A phenylalanine in a loop of the target, a heme-binding protein from Actinomycetes, offers a binder both an aromatic ring to lean against and a backbone to hydrogen bond with.

Target sequence: MLTMAGLKRPDYLWISILIDVAKAEARDLGVALSFAVVDADAHLLYFERQPEAPLFSCALSQDKAFTAARTGRSTADWSDLLEDCLVLPGDATTVERFLPLPGGEPIALSGRTMGALGVAGGTSRQDAAVALSAVSSLKVLDDGA

Starting binder: MKKKKKKRFGKMSKRSLEIFENMEDTLERLLRLLKEQKDDDEKDQKELRQNILELEKIMEKFLKGHGYFSERFIKLVKEVLQ

The predicted pose of the binder on its target:
């Protein structure tokens, strides 16, 4: 059921599971967040603002998802990469919504790029923890299927 | 710290400059969002400002690493402080 092998049509089960885990993490942290999921081409698949999540989190969660999908990198990684000035190959795309702040995570299941998750509304550490937990849990469930 | 005229340095490519300019566009957009939500909950405003300051910090480190100067960035930073 979690395994997406061979699927050509949109299937929202993996999104539903991803978001359920993200919401559980947000609840454990006591924060209200916004979640955005984009496909491999960075087109929006899912968006949700939890009650009480700050309005700015709508825009930022989507920016983080877009950035993670377009760069193929966790948005938490960019602070060090940009500071070092050493590694910018493959990030040559013009990303209008480039937001190098923690909370965006690319999603790959069974070696297939699915898209990315963006989380905003908490602290950077909270956003990152929620996004990483959700994507990691989805990967674990996919592997065990 | 010594200010330098805008110029290319070593491995800083045109692509690196374009990425920085994209970050300037994002910073400006977030500052606009902060102004548009000025009457929102004070906690929410503080959290958005913290995100803006975090982005500014990343951008500042990027400029220092490349030895690059941006008048636009300085103007945007002044808006953050208001």
């Amino acid at each position: 059921m979690l395994t997406m092998a061979g699927l050509k049509r949109p299937d929202y089960l993996w999104i539903s599971i991803l978001i359920d885990v993200a919401k559980a993490e947000a609840r454990d942290l006591g924060v209200a967040l916004s979640f955005a999921v984009v496909d491999a081409d960075a087109h929006l698949l899912y968006f949700e603002r939890q009650p009480e999540a700050p309005l700015f989190s709508c825009a930022l969660s989507q920016d983080k998802a877009f950035t993670a999908a377009r760069t193929g990198r966790s948005t938490a990684d960019w602070s060090d990469l940009l500071e070092d000035c050493l590694v910018l190959p493959g990030d040559a795309t013009t990303v209008e919504r480039f937001l190098p702040l923690p909370g965006g995570e690319p999603i790959a299941l069974s070696g297939r790029t699915m898209g990315a998750l963006g989380v905003a509304g908490g602290t950077s550490r909270q956003d990152a923890a929620v996004a990483l937990s959700a994507v990691s849990s989805l990967k674990v469930l996919d592997d065990g299927a | 710290m010594k200010k330098k005229k805008k110029k290319r340095f070593g491995k800083m490519s045109k692509r690196s400059l374009e990425i920085f300019e994209n970050m300037e566009d994002t910073l400006e957009r977030l500052l606009r969002l902060l102004k548009e939500q000025k009457d929102d909950d004070e906690k929410d405003q503080k959290e958005l400002r913290q995100n803006i300051l975090e982005l500014e910090k990343i951008m500042e480190k990027f400029l220092k690493g490349h030895g690059y100067f941006s008048e636009r960035f300085i103007k945007l930073v002044k808006e953050v402080l208001q």

That residue is Phe98. The first helix of the 82-residue minibinder runs past it, while the second lies along the target's Phe56, Pro100 and Leu82. Nothing here was measured: all structures and effects on binding come from a model. Every change is made in the binder, and each mutant is compared with the baseline, the best design so far.

## Mutant 1: both helices

I19L and T26R alter first-helix residues that meet the target's Phe98, through side-chain packing and a backbone hydrogen bond respectively. In the second helix, N51H replaces a contact with target Leu60 and Leu101, and H66F one with Cys85.

The prediction is about level, so the baseline stays. Leu19 adds target Val87 and Val95, Arg26 trades the hydrogen bond for a salt bridge to Asp63, His51 hydrogen bonds to Gly122 and Ser124, and Phe66 stays on Cys85. Gains and losses may be cancelling.

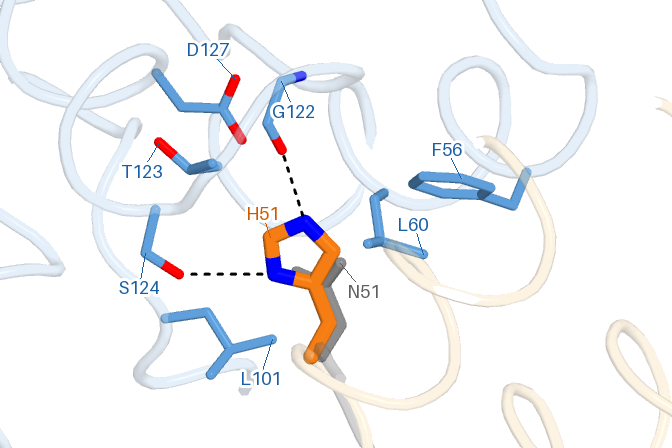
N51H near target Leu60, Gly122 and Ser124, with the old side chain gray, the new one orange and target residues blue. The close-ups each come from a single predicted structure, whose polar contacts are dashed; the text goes by what most predictions agree on, which may be fewer bonds.

## Mutant 2: position 29

R29Y replaces a first-helix arginine that forms a salt bridge with the target's Asp63. The change is computed to be unfavorable. Tyr29 rests against target Ala59, and this particular ring apparently offers too little in return for the lost charge pair.

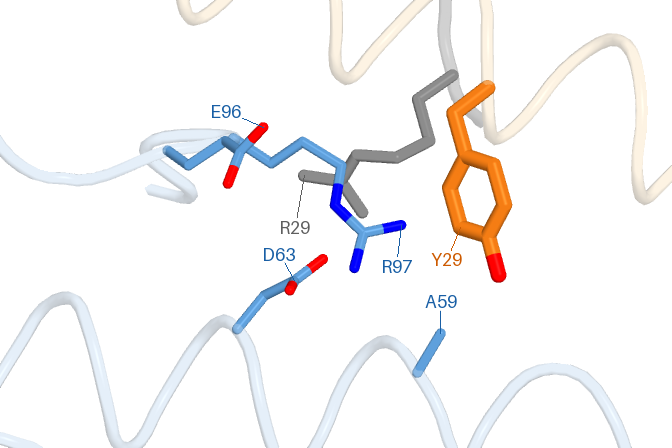
R29Y beside target Ala59, Asp63 and Arg97.

## Mutant 3: along the interface

I19V shortens a side chain on target Phe98. In the second helix, D44Q changes the neighbor of target Pro54, K61N that of Glu83, and E54V a glutamate that touches Leu101 and hydrogen bonds to Ser124.

This mutant comes out far behind in the prediction. All four positions keep their packing partners, but valine cannot make the Ser124 bond, and binder His66 leaves target Cys85. Either loss could matter, though no change is tested separately.

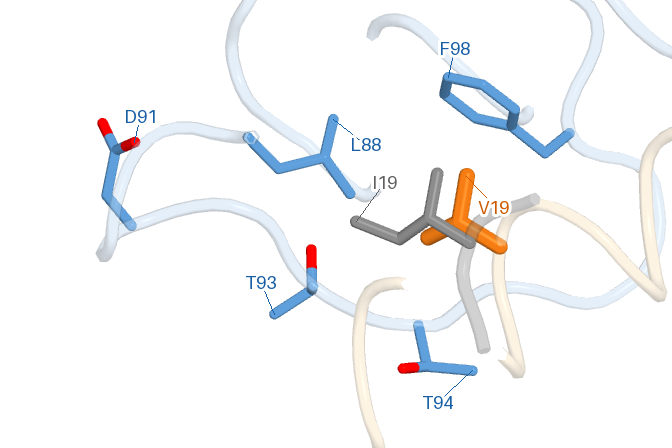
I19V near target Leu88 and Phe98.

## Mutant 4: position 33

L33V shortens a first-helix leucine that only grazes the target's Ala59 and Leu60. By the model, the mutant is less likely to bind. Val33 does reach target Phe56, so the contacts leave the result unexplained.

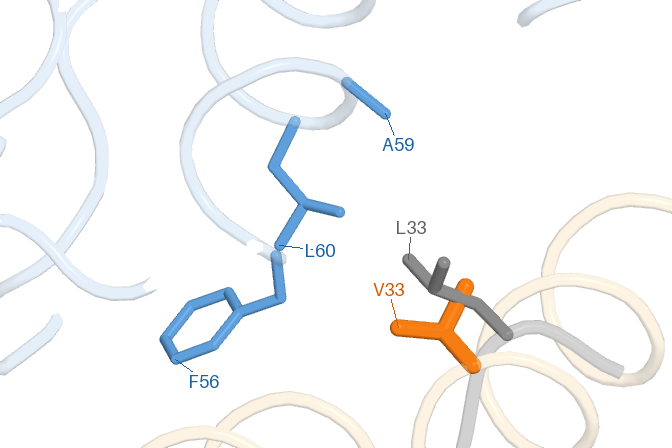
L33V with target Phe56, Ala59 and Leu60.

## Mutant 5: polar and nonpolar swaps

N22R replaces an asparagine hydrogen bonded to the backbone of target Val95. In the second helix, I58T alters a residue nestled among target Ser79, Leu82 and Pro100, F62Y a ring on Leu82, and G65I a glycine skimming Glu83 and Cys85.

The set is computed to be unfavorable. Arg22 lies against target Phe98 without the hydrogen bond. Tyr62 and Ile65 meet Leu82, but Thr58 hardly reaches it and binder Met23 loses it. The missing bond and thinner packing at 58 are both plausible costs.

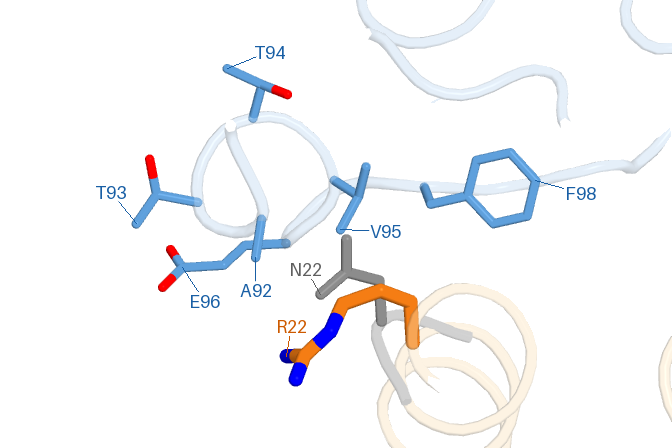
N22R beside target Val95 and Phe98.

## Mutant 6: positions 16, 19, 47 and 54

S16D changes a serine at the fringe of target Leu88, and I19A trims the side chain on Phe98. E47P and E54P replace second-helix glutamates, one against target Phe56, the other touching Leu101 and bonded to Ser124.

The mutant is much less likely to bind, by the model, which cannot place it reliably on the target. Proline lacks the backbone NH that a helix needs, so distortion of the second helix is a reasonable suspicion.

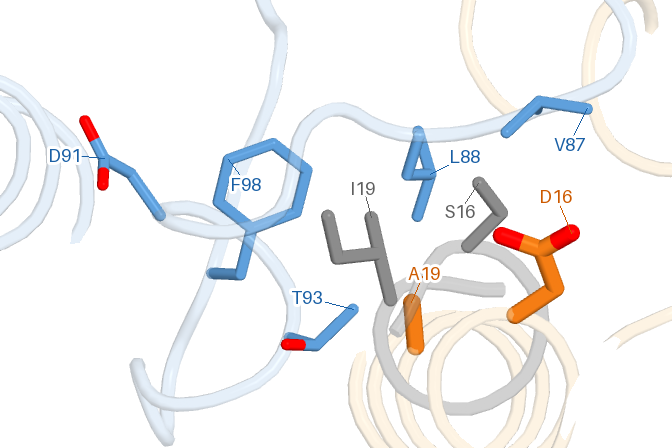
I19A and S16D near target Leu88 and Phe98.

## Mutant 7: position 66

H66F, now alone, replaces the second-helix histidine lying against target Cys85. It is computed to be strongly unfavorable. Phe66 keeps that contact, so the interface gives no clear reason. Mutant 1 carried the same change and held level, a reminder that effects can depend on the surrounding sequence.

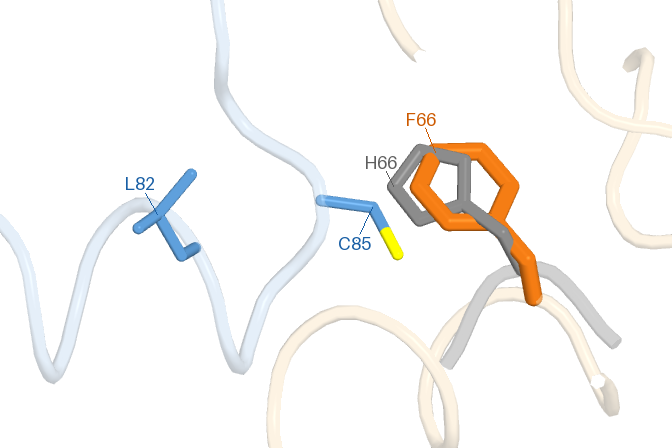
H66F with target Leu82 and Cys85.

## Mutant 8: position 22

N22L puts a nonpolar side chain of similar size where asparagine hydrogen bonds to the backbone of target Val95. The prediction puts it behind the baseline. Like arginine earlier, leucine settles against target Phe98 and makes no such bond. An exposed loop backbone probably prefers the short amide, which can replace the water it displaces.

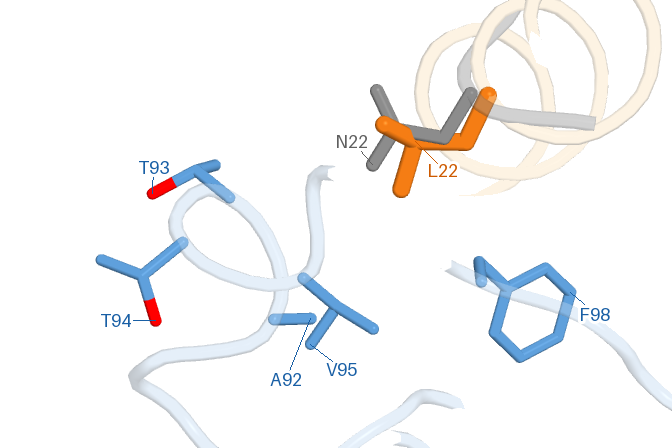
N22L near target Ala92, Val95 and Phe98.

## Mutant 9: valine and aromatic rings

I19V again shortens the contact with target Phe98, and L33F enlarges the leucine skirting Ala59 and Leu60. F62Y and H66F alter the rings on target Leu82 and Cys85.

Together they make binding less likely, by the model. Val19 and Tyr62 keep their partners and Phe33 finds target Phe56, but Phe66 has no lasting contact. Position 66 is a suspect, given mutant 7, but the other changes may share the cost.

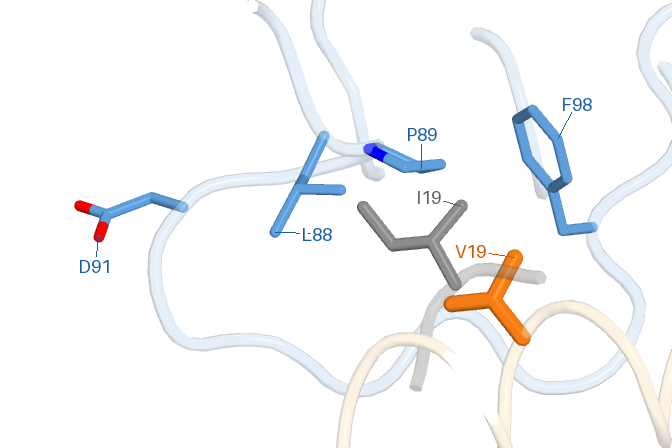
I19V with target Leu88 and Phe98.

## Mutant 10: position 62

F62L removes the second-helix ring that covers target Leu82. This mutant falls behind in the prediction. Leu62 still touches Leu82, but its smaller surface may cover that nonpolar side chain less fully.

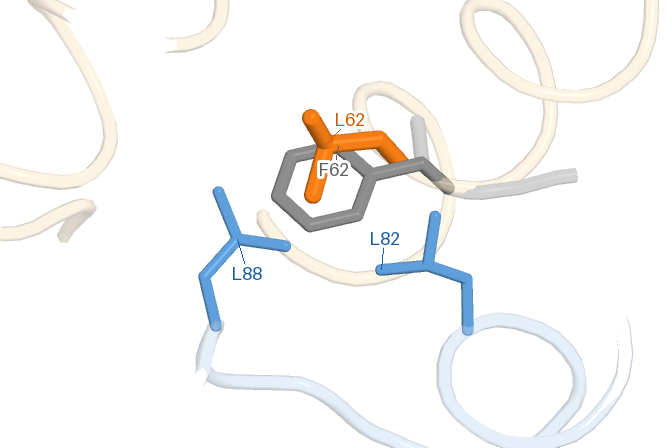
F62L beside target Leu82 and Leu88.

## Mutant 11: the face of the second helix

L48V and L55A shrink binder leucines on target Phe56 and Pro100, respectively. I58L reshapes the residue among target Ser79, Leu82 and Pro100, and H66S shortens the one on Cys85.

The computed effect is heavily unfavorable, and no dependable binding arrangement emerges. Removing so much bulk from one face could weaken both the interface and the binder's own core, though no single change can be blamed.

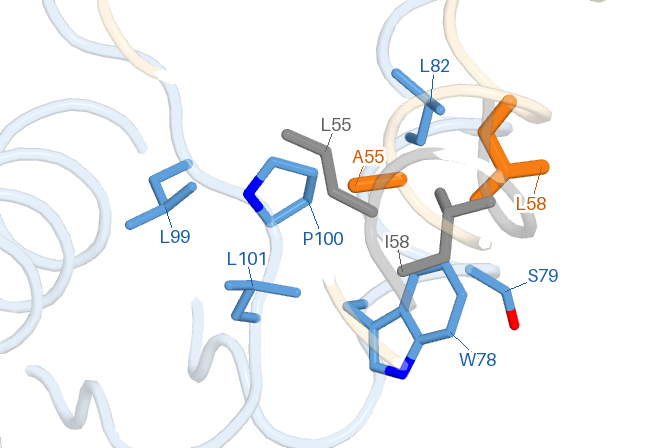
I58L and L55A near target Ser79, Leu82 and Pro100.

## Mutant 12: position 26

T26V swaps a hydroxyl for a methyl group in the first helix, where threonine hydrogen bonds to the backbone of target Phe98. By the model, binding becomes less likely. Val26 touches target Arg97 but cannot make the bond. Since the two side chains have nearly the same shape, the missing hydroxyl is the likely cause.

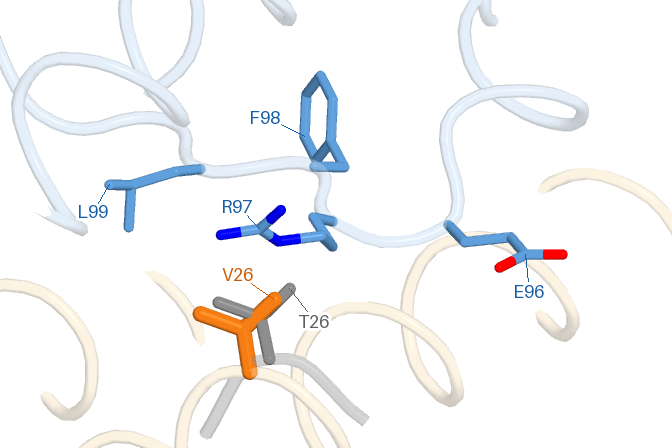
T26V beside target Arg97 and Phe98.

## Mutant 13: position 29 again

R29F replaces the arginine paired with target Asp63 by a plain aromatic ring. The mutant comes out ahead in the prediction and becomes the baseline.

Phe29 contacts both Ala59 and Arg97 of the target, and binder Met23 gains Pro100, as it also does in several rejected mutants. A flat ring can lie along an arginine side chain, which may more than repay the lost salt bridge. Tyrosine reached only Ala59, perhaps because its hydroxyl prevents the same fit.

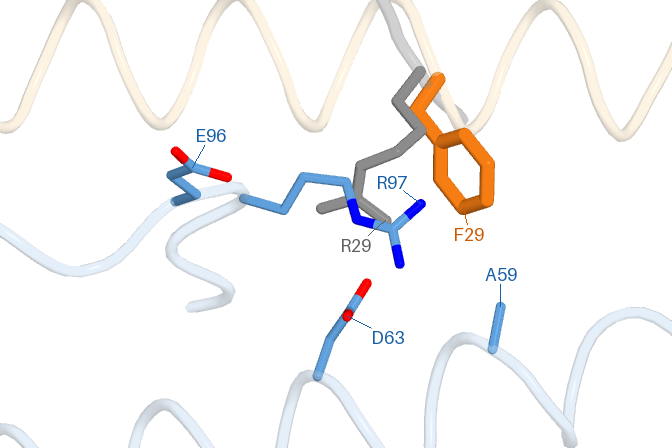
R29F among target Ala59, Asp63 and Arg97.

## Mutant 14: leucine at 29

F29L exchanges the new ring on target Ala59 and Arg97 for a branched side chain. It is computed to be very unfavorable, and Phe29 stays. Leu29 holds no stable target contact, and binder Glu18 loses target Thr93. Being nonpolar seems insufficient here, where the ring's reach and flatness probably matter.

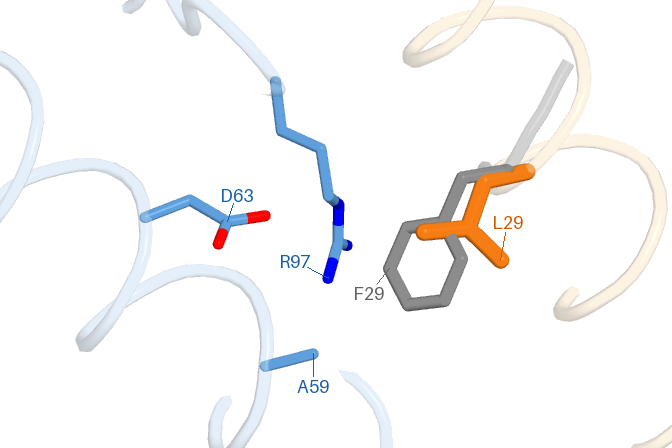
F29L with target Ala59 and Arg97.

## Mutant 15: three charge-bearing sites and a methionine

K5R, in a loop, and K14E, in the first helix, change lysines with no persistent target contact. L30M alters the first-helix residue on target Leu60, and N51K the second-helix residue against Leu60 and Leu101.

This mutant is more likely to bind, by the model, and all four changes join Phe29 in the baseline. Lys51 keeps target Leu101, hydrogen bonds to the Gly122 backbone and forms a salt bridge with Asp127. Met30 stays on Leu60, while Arg5 and Glu14 remain clear of the target. Binder Glu47 gains target Gly122, and Glu54 loses Leu101. Lysine's long, charged side chain looks well suited, but this comparison cannot divide the credit.

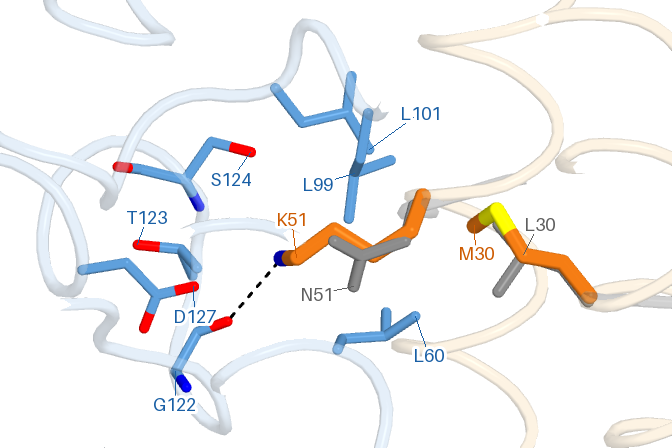
N51K and L30M near target Leu60, Leu101, Gly122 and Asp127.

## Mutant 16: larger rings in the first helix

R15H changes an arginine brushing target Val87, Asp91 and Thr93, and I19W an isoleucine now against Ala92, Thr93 and Phe98. N22F and T26L replace residues that, in this baseline, hydrogen bond to the target backbone: Asn22 at Ala92, Thr93 and Val95, and Thr26 at Arg97 and Phe98.

The prediction leaves this mutant far behind, with no trustworthy placement. Losing both polar anchors fits the results of N22L and T26V, and the bulky rings may also crowd the loop.

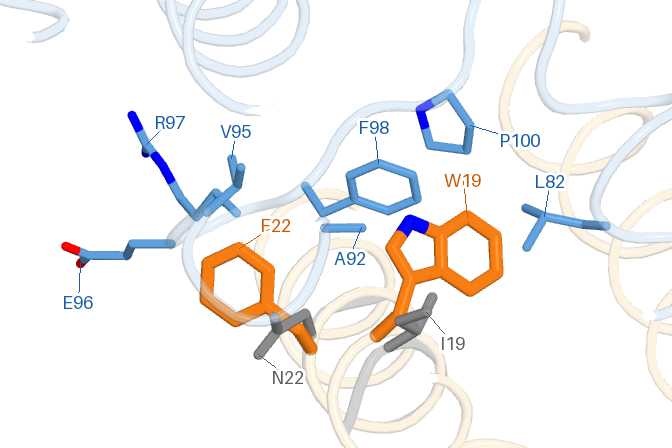
I19W and N22F laid onto the baseline's pose, near target Ala92, Val95 and Phe98.

## Mutant 17: position 30

M30L restores the original leucine where methionine touches target Leu60. The reversal is computed to be unfavorable, so Met30 stays. Leu30 also touches Leu60, but binder Thr26 loses target Leu99, and binder Gln37 loses a hydrogen bond to the backbone of target Phe56. Flexible methionine may let the helix seat better. This isolates a contribution from Met30, while the roles of its three companion changes remain unseparated.

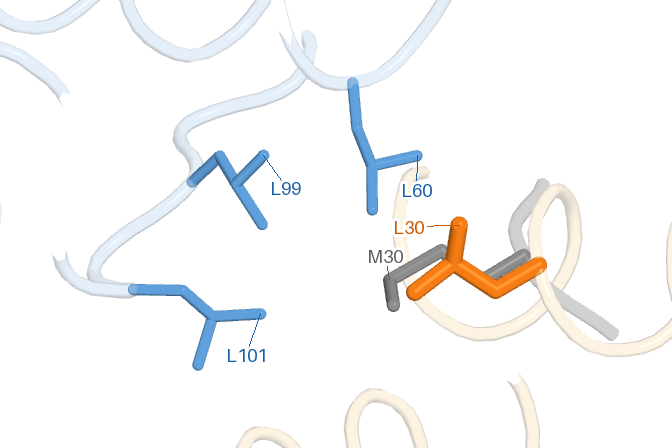
M30L beside target Leu60, Leu99 and Leu101.

## What this target wants

The best design is mutant 15, which carries K5R, K14E, R29F, L30M and N51K. It comes out ahead of the start in the prediction, and its interface is modelled with confidence.

Final binder: MKKKRKKRFGKMSERSLEIFENMEDTLEFMLRLLKEQKDDDEKDQKELRQKILELEKIMEKFLKGHGYFSERFIKLVKEVLQ

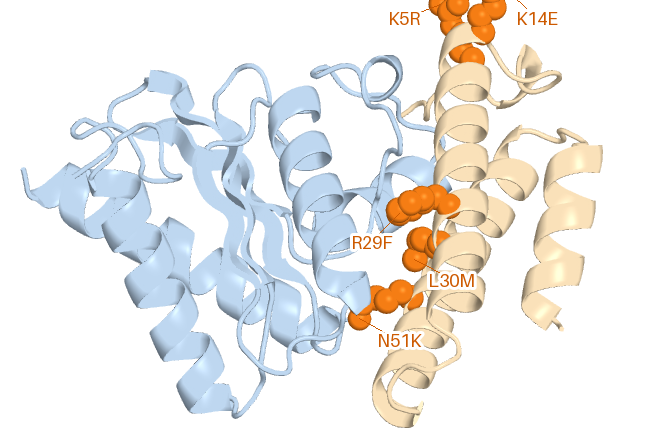
The final complex, with the target pale blue, the binder pale orange and side chains that differ from the start as orange spheres.

On the binder's first helix, the predictions favor small polar side chains facing the target's loop backbone, Asn22 and Thr26, with nonpolar Ile19 and Met23 against target Phe98. They favor phenylalanine at 29, reaching target Ala59 and Arg97, and methionine at 30, on Leu60.

On the second helix, the favored design keeps sizeable nonpolar residues: Leu48 on target Phe56, Leu55 and Ile58 on Pro100, and Phe62 on Leu82. His66 meets target Cys85, Glu54 bonds to Ser124 and Lys51 pairs with Asp127. Of these positions, only 62 and 66 were changed alone, so the rest are less firmly supported.

The predictions argue against nonpolar replacements at binder positions 22 and 26, tyrosine or leucine at 29, valine at 33, leucine at 62 and phenylalanine at 66. From the combined mutants, they also caution against helical prolines and against shrinking several interface side chains at once.